# Side-chain chemistry at a helical site on a Terrabacter O-methyltransferase

A surface that mixes leucine and valine with acidic and amide side chains poses a chemical problem: a binder must cover the nonpolar groups without leaving polar ones buried and unpaired. Such a site, largely helical and flanked by loops, occurs on the O-methyltransferase domain-containing protein of Terrabacter sp. Soil811.

Target sequence, possibly a single domain of the protein: MAALTSRVATAVASSYDFTGLTSVVDVGGGLGALLEAVLAGHEHLDGTVFDLPQALPAGPPSTASESVASRWSVAAGSFFDAVPPADAYLLKKVLHDWSDTKCVEILRTCRRSLAPGGVVLVVELVLDRPGHELESALSDLNMLVLPGGRERTAAEFDALFVAAGFEPARLVETDADVVILEARTDR

Starting minibinder, 86 residues: SSYPLRKFNQLMERIREYIKALPQFKLIFDQLLQGIQIADRLYKEYGEKISADEFLSLVEAEMKKEGLPDDVIAQVMFQVSAIMNQ

In silico complex, binder last:
Amino acid sequence: MAALTSRVATAVASSYDFTGLTSVVDVGGGLGALLEAVLAGHEHLDGTVFDLPQALPAGPPSTASESVASRWSVAAGSFFDAVPPADAYLLKKVLHDWSDTKCVEILRTCRRSLAPGGVVLVVELVLDRPGHELESALSDLNMLVLPGGRERTAAEFDALFVAAGFEPARLVETDADVVILEARTDR
Amino acid sequence: SSYPLRKFNQLMERIREYIKALPQFKLIFDQLLQGIQIADRLYKEYGEKISADEFLSLVEAEMKKEGLPDDVIAQVMFQVSAIMNQ
């Protein structure tokens, strides 16, 4: 789990161009491994890990550089209620835990607090991603026997984005088993 | 019917869908399907008569006897174990 999470975090940090963004909130970010990688790769960003109080770390990871630690914050709450304002929201493997209705609620919560011109970055497996079909299918089968969730096609994610008031996503490839789905509003 | 049998059926149905959708991977999905079918059959015969650990041992032994690859066996055993531990 730690090694897989580190590879996904590295892939996201290296695959997405954060130029022009200043603040990032890692929504449902847990211990903050993704945010650590993003801040380490992009010195212009300030970041917040947002999760339920019991899921949050006491502070930045002990391995974080002084540069990363100085740009790191935590905030407690529920992404069904409100999220802190930001230029960008990261949702790594959050939506795959929830029904369509709940996913739309999460995305609407993000939309309400997103800065003008901001972006939501959904980091998920996509079932119909060319070249990764077997990996995605095996993950989907495992979701049937584990609590919650399901994996989705690109079209299914776009339906969630549109229902929540976003444009259809731009797919950004990574060298890991996930993609980045970049969703923007017209505001 | 029982929770394990419902889950085996859900897995078998979804695997059959993947055989149609991803025919280039038919071999591995056929092998996964065969493994879940073994679990389903053995559960119908023995599942309520023996412990979960004994059942898992029977499923693994039968898959090895049928010549399923180690990686297929590992995947099926993960799924069957998750089902039996509910």
């Amino acid at each position: 789990m730690a090694a897989l999470t580190s590879r996904v975090a590295t892939a996201v940090a290296s695959s997405y161009d954060f130029t022009g963004l200043t603040s990032v909130v890692d929504v449902g970010g847990g211990l903050g491994a993704l945010l650590e990688a993003v801040l380490a790769g992009h010195e212009h960003l300030d970041g917040t890990v947002f999760d339920l109080p019991q899921a949050l770390p006491a502070g930045p990871p002990s391995t974080a550089s002084e540069s990363v630690a100085s740009r790191w914050s935590v905030a407690a709450g529920s992404f069904f209620d409100a999220v802190p304002p930001a230029d960008a929201y990261l949702l790594k493997k959050v939506l795959h835990d929830w029904s369509d209705t709940k996913c739309v609620e999460i995305l609407r919560t993000c939309r309400r607090s997103l800065a003008p011109g901001g972006v939501v970055l959904v980091v998920e497996l996509v079932l119909d991603r060319p070249g990764h079909e077997l990996e995605s299918a095996l993950s989907d089968l495992n979701m049937l026997v584990l609590p919650g969730g399901r994996e989705r096609t690109a079209a299914e994610f776009d339906a969630l984005f549109v229902a929540a008031g976003f444009e259809p996503a731009r797919l950004v490839e990574t060298d890991a088993d996930v993609v980045i789905l970049e969703a923007r509003t017209d505001r | 019917s029982s929770y394990p049998l419902r889950k085996f059926n859900q897995l078998m149905e979804r695997i059959r869908e993947y055989i149609k959708a991803l025919p280039q991977f038919k071999l591995i999905f056929d092998q996964l399907l065969q493994g879940i079918q073994i679990a389903d059959r053995l559960y119908k015969e023995y599942g309520e008569k023996i412990s979960a650990d004994e059942f898992l041992s029977l499923v693994e032994a039968e898959m090895k006897k049928e010549g399923l690859p180690d990686d297929v066996i590992a995947q099926v055993m993960f799924q069957v174990s998750a089902i039996m531990n509910q």

All structures and effects described here were predicted computationally, and binding was never measured. In each round a script made substitutions in the parent, the best design up to that point. Residues numbered up to 86 belong to the binder, and those from 127 to 151 to the target.

## Round 1

Three substitutions were combined: L11→Q, R14→N and F25→L. On helix 1, L11 had rested against target L141, L144 and V145, while R14 formed a salt bridge with D140 and lay along L141 and L144. The loop residue F25 had touched L134.

The set was expected to hurt greatly and was discarded. No reliable binding arrangement emerged. Losing nonpolar cover and a charge pair together was a plausible cause, though no single substitution could be blamed.

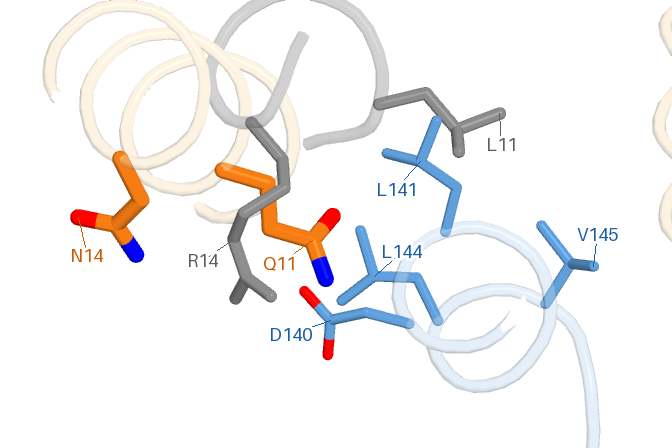
L11→Q and R14→N near target D140, L141, L144 and V145, with the variant laid onto the parent's pose; old side chains are gray, new ones orange and target residues blue. Throughout, dashed lines are the polar contacts of just the one model drawn; the text counts only contacts that most of the models share.

## Round 2

L22→F and F25→H altered loop residues that touched target E133 and L134, respectively. Q75→I replaced a helix 4 residue hydrogen-bonded to N142.

These changes were expected to help, and the variant became the parent. F22 and H25 kept their predecessors' partners, I75 met L138, and binder Q79 lost its own hydrogen bond to N142. Better nonpolar packing may have contributed, but the individual effects were not separated.

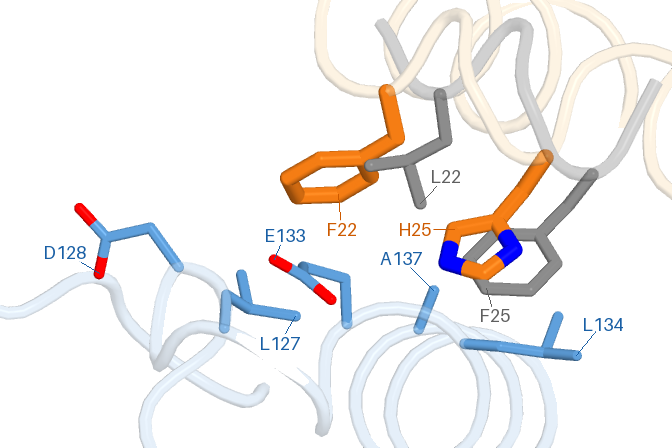
L22→F and F25→H beside target L127, D128, E133, L134 and A137.

## Round 3

F29→N replaced a helix 2 ring that lay against target L134 and A137.

This one change was expected to hurt severely and was rejected. The complex could no longer be modelled with confidence. A short, polar amide probably could not cover the leucine and alanine as the ring had, and it may also have weakened the binder's fold.

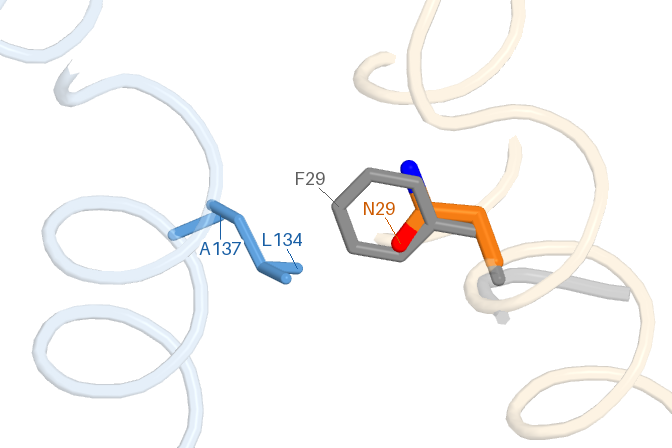
F29→N beside target L134 and A137.

## Round 4

I75→Q restored the starting residue where isoleucine touched target L138.

Little difference was expected, so I75 stayed. Q75 still reached L138, and both it and Q79 hydrogen-bonded to N142. The polar and nonpolar options appeared interchangeable, suggesting that the gain in round 2 came mainly from the loop.

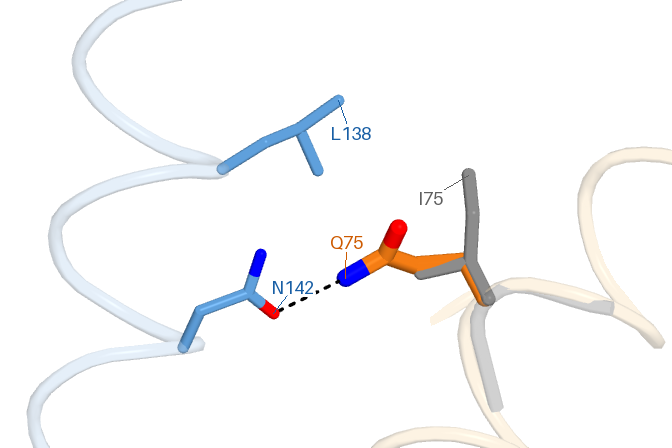
I75→Q with target L138 and N142.

## Round 5

K7→I was paired with L32→Q. K7, on helix 1, had hydrogen-bonded to the backbone of target L144, and L32, on helix 2, had only grazed L138.

The pair was expected neither to help nor to hurt, and the parent was kept. I7 brushed V145 and Q32 brushed L141, while hydrogen bonds appeared from H25 to E133 and from Q79 to N142. Both positions seemed peripheral, although offsetting effects were possible.

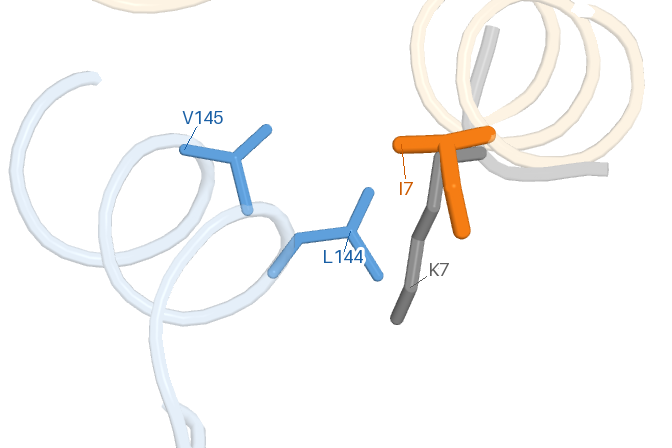
K7→I near target L144 and V145.

## Round 6

I15→V shortened a helix 1 side chain in contact with target L141.

The expected effect was negligible, and isoleucine remained. Valine still reached L141, so a slightly smaller branched hydrocarbon apparently served equally well.

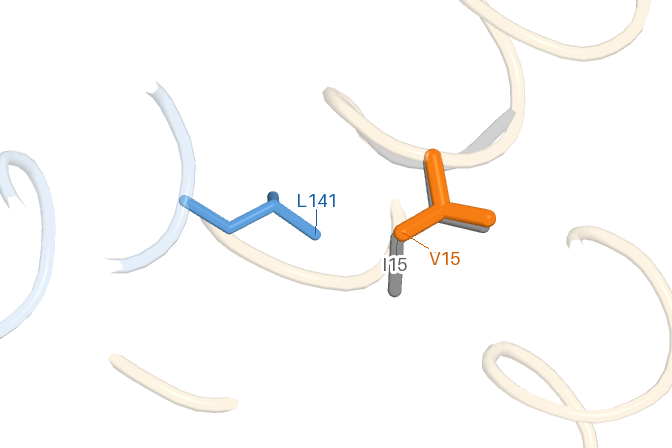
I15→V against target L141.

## Round 7

Y18→A removed a helix 1 ring that covered target A137, D140 and L141 and hydrogen-bonded to D140.

The truncation was expected to hurt and was not kept. A18 made no lasting contact with the target, and a renewed hydrogen bond from Q79 to N142 did not compensate. Alanine was presumably too short to span this surface, but ring and hydroxyl had been lost together.

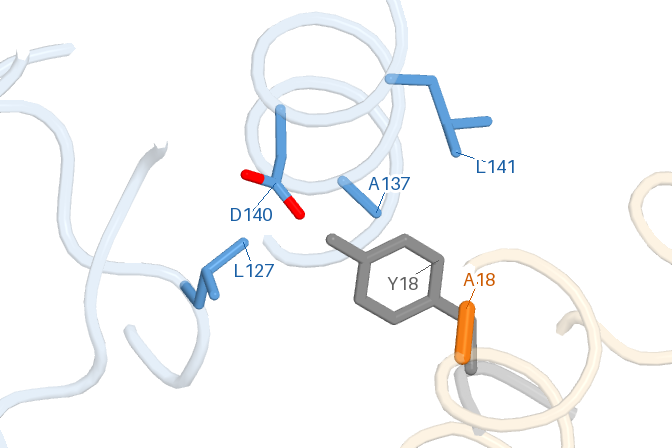
Y18→A facing target L127, A137, D140 and L141.

## Round 8

Q79→L changed a helix 4 residue that, in this parent, lay against target V145.

Leucine was expected to help and was carried forward. It touched L141 as well as V145, although H25 lost contact with L134. Extending nonpolar cover across neighbouring aliphatic residues may have been useful in this background.

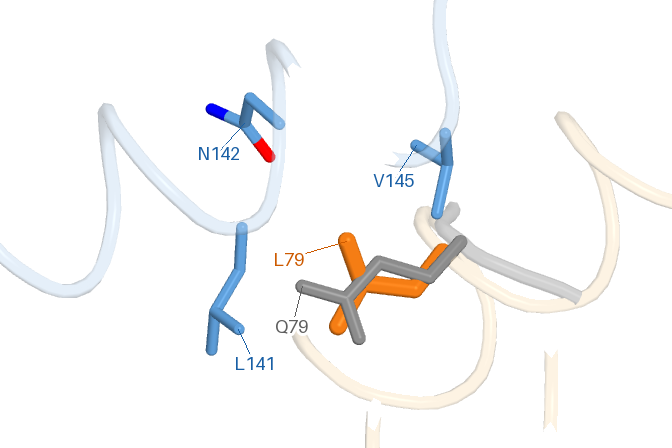
Q79→L among target L141, N142 and V145.

## Round 9

Y18→F removed the hydroxyl that bonded to target D140, leaving the ring that covered A137, D140 and L141. It was accompanied on helix 2 by I28→K, at a contact with L134.

Together they were expected to help, giving a new parent. F18 retained the ring's contacts and added L127, and K28 still touched L134, presumably through its methylene groups. R14 now lay near the like-charged target R150. Wider ring packing may have outweighed the lost hydrogen bond, but the credit could not be divided between the substitutions.

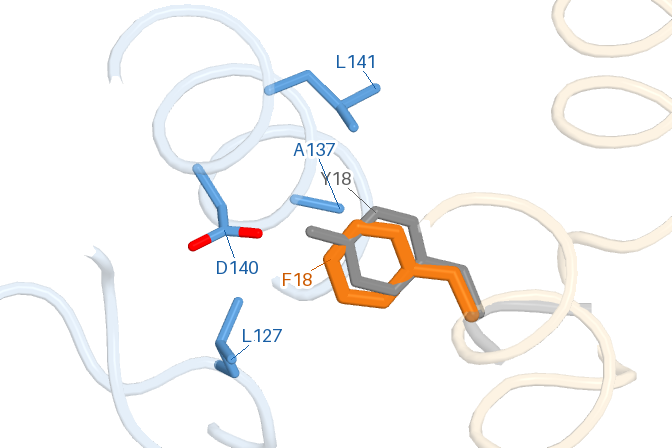
Y18→F with target L127, A137, D140 and L141.

## Round 10

R14→S, F18→Y and L32→F were made together. R14 had paired with target D140 and lain along L141 and L144, close to R150. F18 had covered L127, A137, D140 and L141, and L32 had skimmed L138.

The combination was expected to hurt substantially and was dropped. S14 scarcely reached the two leucines and formed no salt bridge. Y18 regained the D140 hydrogen bond but lost L127, and F32 met L134 and L138. Since earlier parents had accommodated Y18, the loss of arginine was a likely contributor, even though it removed a possible repulsion from R150.

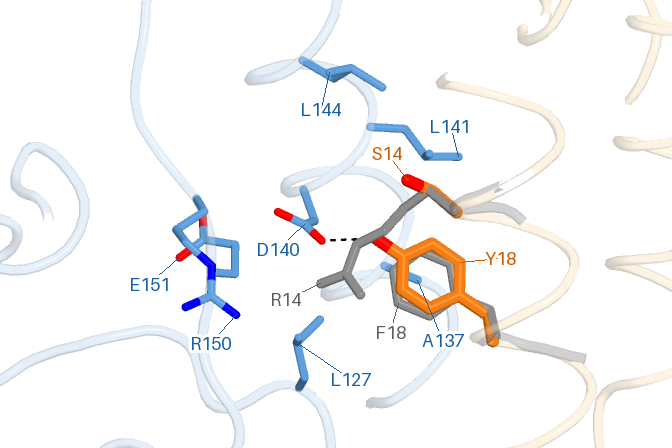
F18→Y and R14→S near target L127, A137, D140, L141, L144, R150 and E151.

## Round 11

Q24→Y replaced a loop residue that hydrogen-bonded to target E133.

Tyrosine was expected to hurt, and Q24 was retained. Y24 found no stable partner on the target, although H25 returned to L134. The flexible amide probably reached the carboxylate in a way the rigid ring could not.

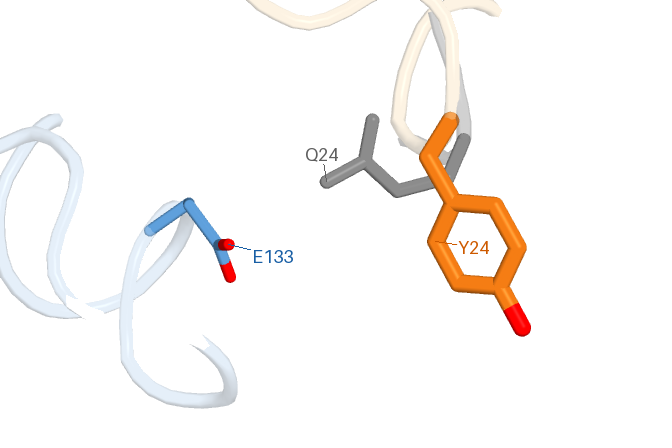
Q24→Y near target E133.

## Round 12

I15→Y placed an aromatic side chain at the helix 1 contact with target L141.

The change was expected to hurt markedly, leaving the parent in place. Y15 still touched L141, but R14 lost L144 and L79 lost L141. Given that valine had been tolerated, the larger ring probably crowded the interface and displaced its neighbours.

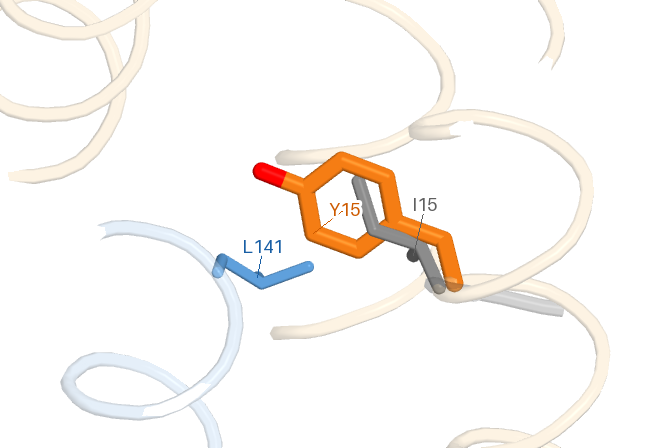
I15→Y against target L141.

## Round 13

This round combined R14→H, Q24→T and L32→P. R14 had supplied the salt bridge to target D140 and contacts with L141 and L144, Q24 had bonded to E133, and L32 had lightly touched L138.

The three were expected to hurt badly and were set aside. No dependable pose was obtained. Histidine is shorter than arginine and mostly neutral, threonine has less reach than glutamine, and proline could disrupt helix 2, so any of them might have contributed.

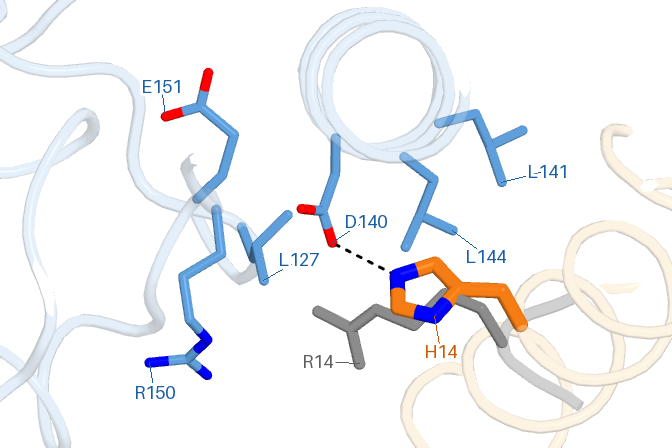
R14→H near target L127, D140, L141, L144, R150 and E151.

## Round 14

L11→Q was combined with F18→Y. L11 had contacted target L141, L144 and V145, and F18 had spanned L127, A137, D140 and L141.

This pairing was expected to hurt considerably and was not adopted. Q11 hydrogen-bonded to D140 but kept only L144 of its former partners, while Y18 kept only L127 and A137. Binder Q10 left L144, and Q86 bonded to the V145 backbone. The new hydrogen bonds apparently could not replace the nonpolar cover, with Q11 the likelier, though unproven, cause.

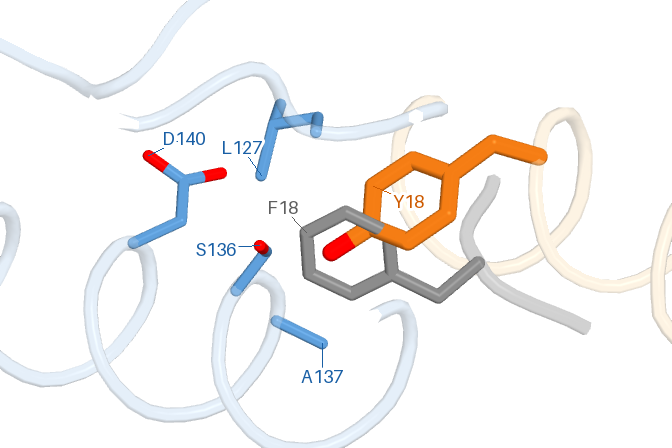
F18→Y near target L127, S136, A137 and D140, with the parent binder laid onto the new pose.

## Round 15

F29→Y added a hydroxyl to the ring touching target L134 and A137. L79→V shortened a side chain that in this parent met L141, N142 and V145.

The two were expected to hurt greatly, and neither was kept. Y29 preserved the ring's contacts and bonded to the E133 backbone, but V79 only grazed V145, and binder A82 lost that residue. Helix 4 may have fitted less closely with valine, which also suits helices less well than leucine. A cost from the hydroxyl could not be excluded.

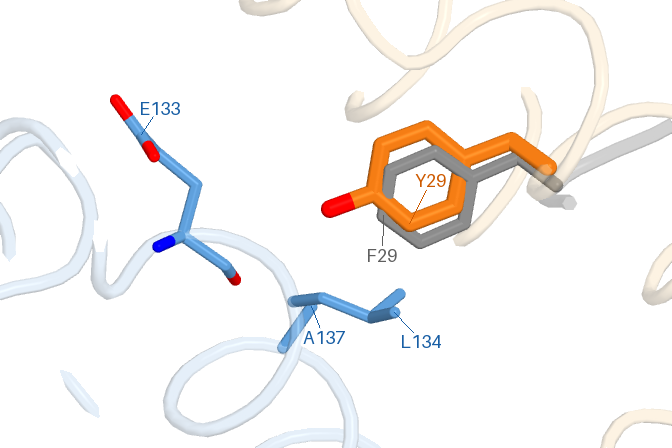
F29→Y with target E133, L134 and A137.

## Round 16

L79→Q returned the starting residue to the position touching target L141, N142 and V145.

The exchange was expected to be roughly neutral, and L79 stayed. Q79 touched V145 and hydrogen-bonded to N142, while Q10 lost L144 and Q24 lost its bond to E133. Glutamine, unlike valine, may have been long enough to remain engaged. The contacts did not explain why leucine's advantage in round 8 was absent here.

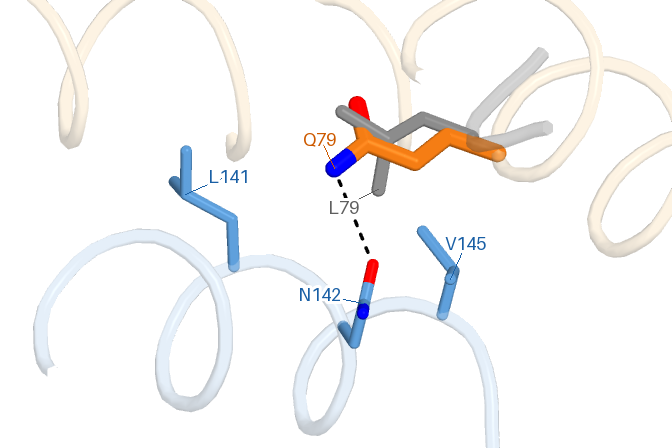
L79→Q among target L141, N142 and V145.

## Round 17

A82→Q lengthened a helix 4 residue resting on target V145.

No appreciable change was expected, so alanine was retained. Q82 touched the same valine, suggesting that there was room for the longer side chain but little to gain from it.

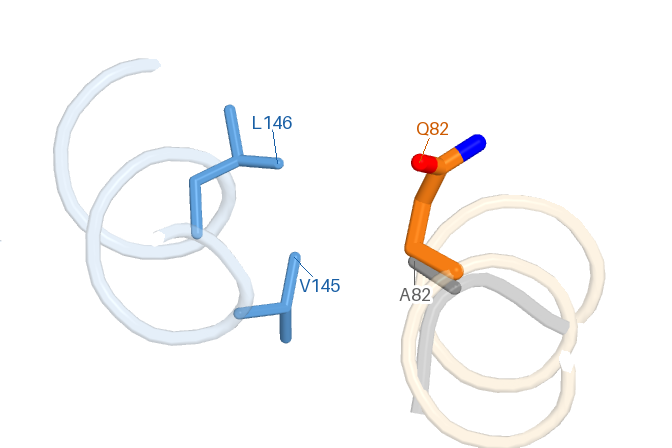
A82→Q beside target V145 and L146.

## Round 18

L11→F was paired with L79→V. Both leucines had touched target L141 and V145, with L11 also meeting L144 and L79 meeting N142.

The variant was expected to hurt severely and was rejected. F11 kept the leucine's partners, but V79 again made only glancing contact with V145. Q10 lost L144, Q24 and H25 lost their bonds to E133, and H25 regained L134. The recurrence of V79 from round 15 cast suspicion on it, although the bulk of F11 may also have shifted the binder.

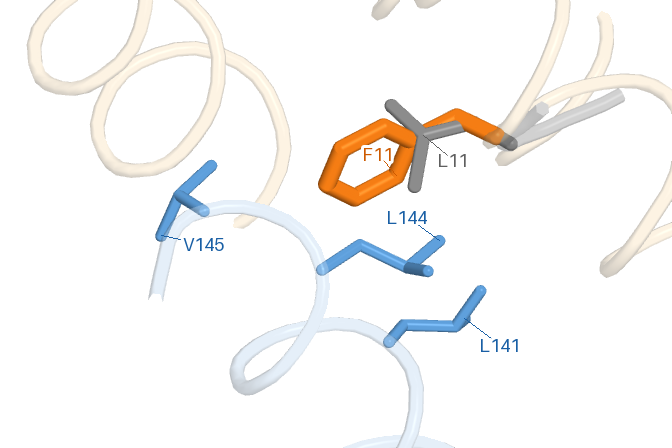
L11→F facing target L141, L144 and V145.

## The resulting design and the needs of the site

The best design overall came from round 9 and carried Y18→F, L22→F, F25→H, I28→K, Q75→I and Q79→L. It was predicted to be far better than the starting binder, with a confidently modelled interface.

Final sequence: SSYPLRKFNQLMERIREFIKAFPQHKLKFDQLLQGIQIADRLYKEYGEKISADEFLSLVEAEMKKEGLPDDVIAIVMFLVSAIMNQ

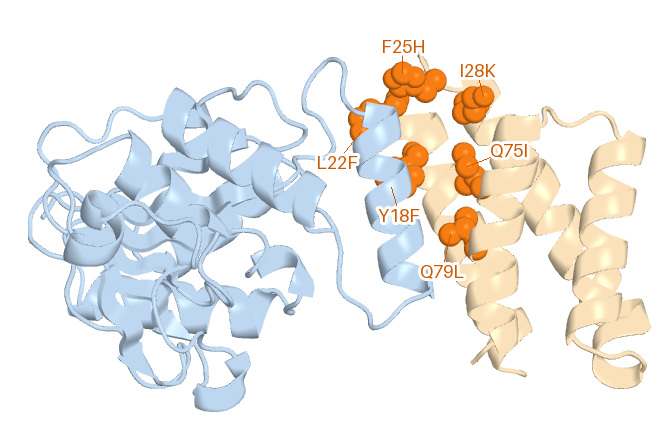
The whole final complex, with the target pale blue, the binder pale orange and side chains that differ from the start shown as orange spheres.

The predictions favored close nonpolar cover of target L141, L144 and V145, supplied by leucine at binder position 11, isoleucine or valine at 15, and a side chain with reach at 79, either leucine or, in the later background, glutamine. They also favored aromatic rings at 18, across A137 and L141, and at 29, against L134 and A137. The preferred polar partners were R14 for D140 and Q24 for E133, with F22 and H25 also meeting that glutamate. Positions 75 and 82 tolerated alternatives, as did 7 and 32 when changed together.

The clearest substitutions to avoid, each tested alone, were I15→Y and F29→N, followed by Y18→A and Q24→Y. Replacing L11 or R14, or placing valine at 79, always accompanied large predicted losses, though only in combination with other changes. Overall, the predictions favored side chains sized to the nonpolar surface, and added hydrogen bonds did not make up for lost packing.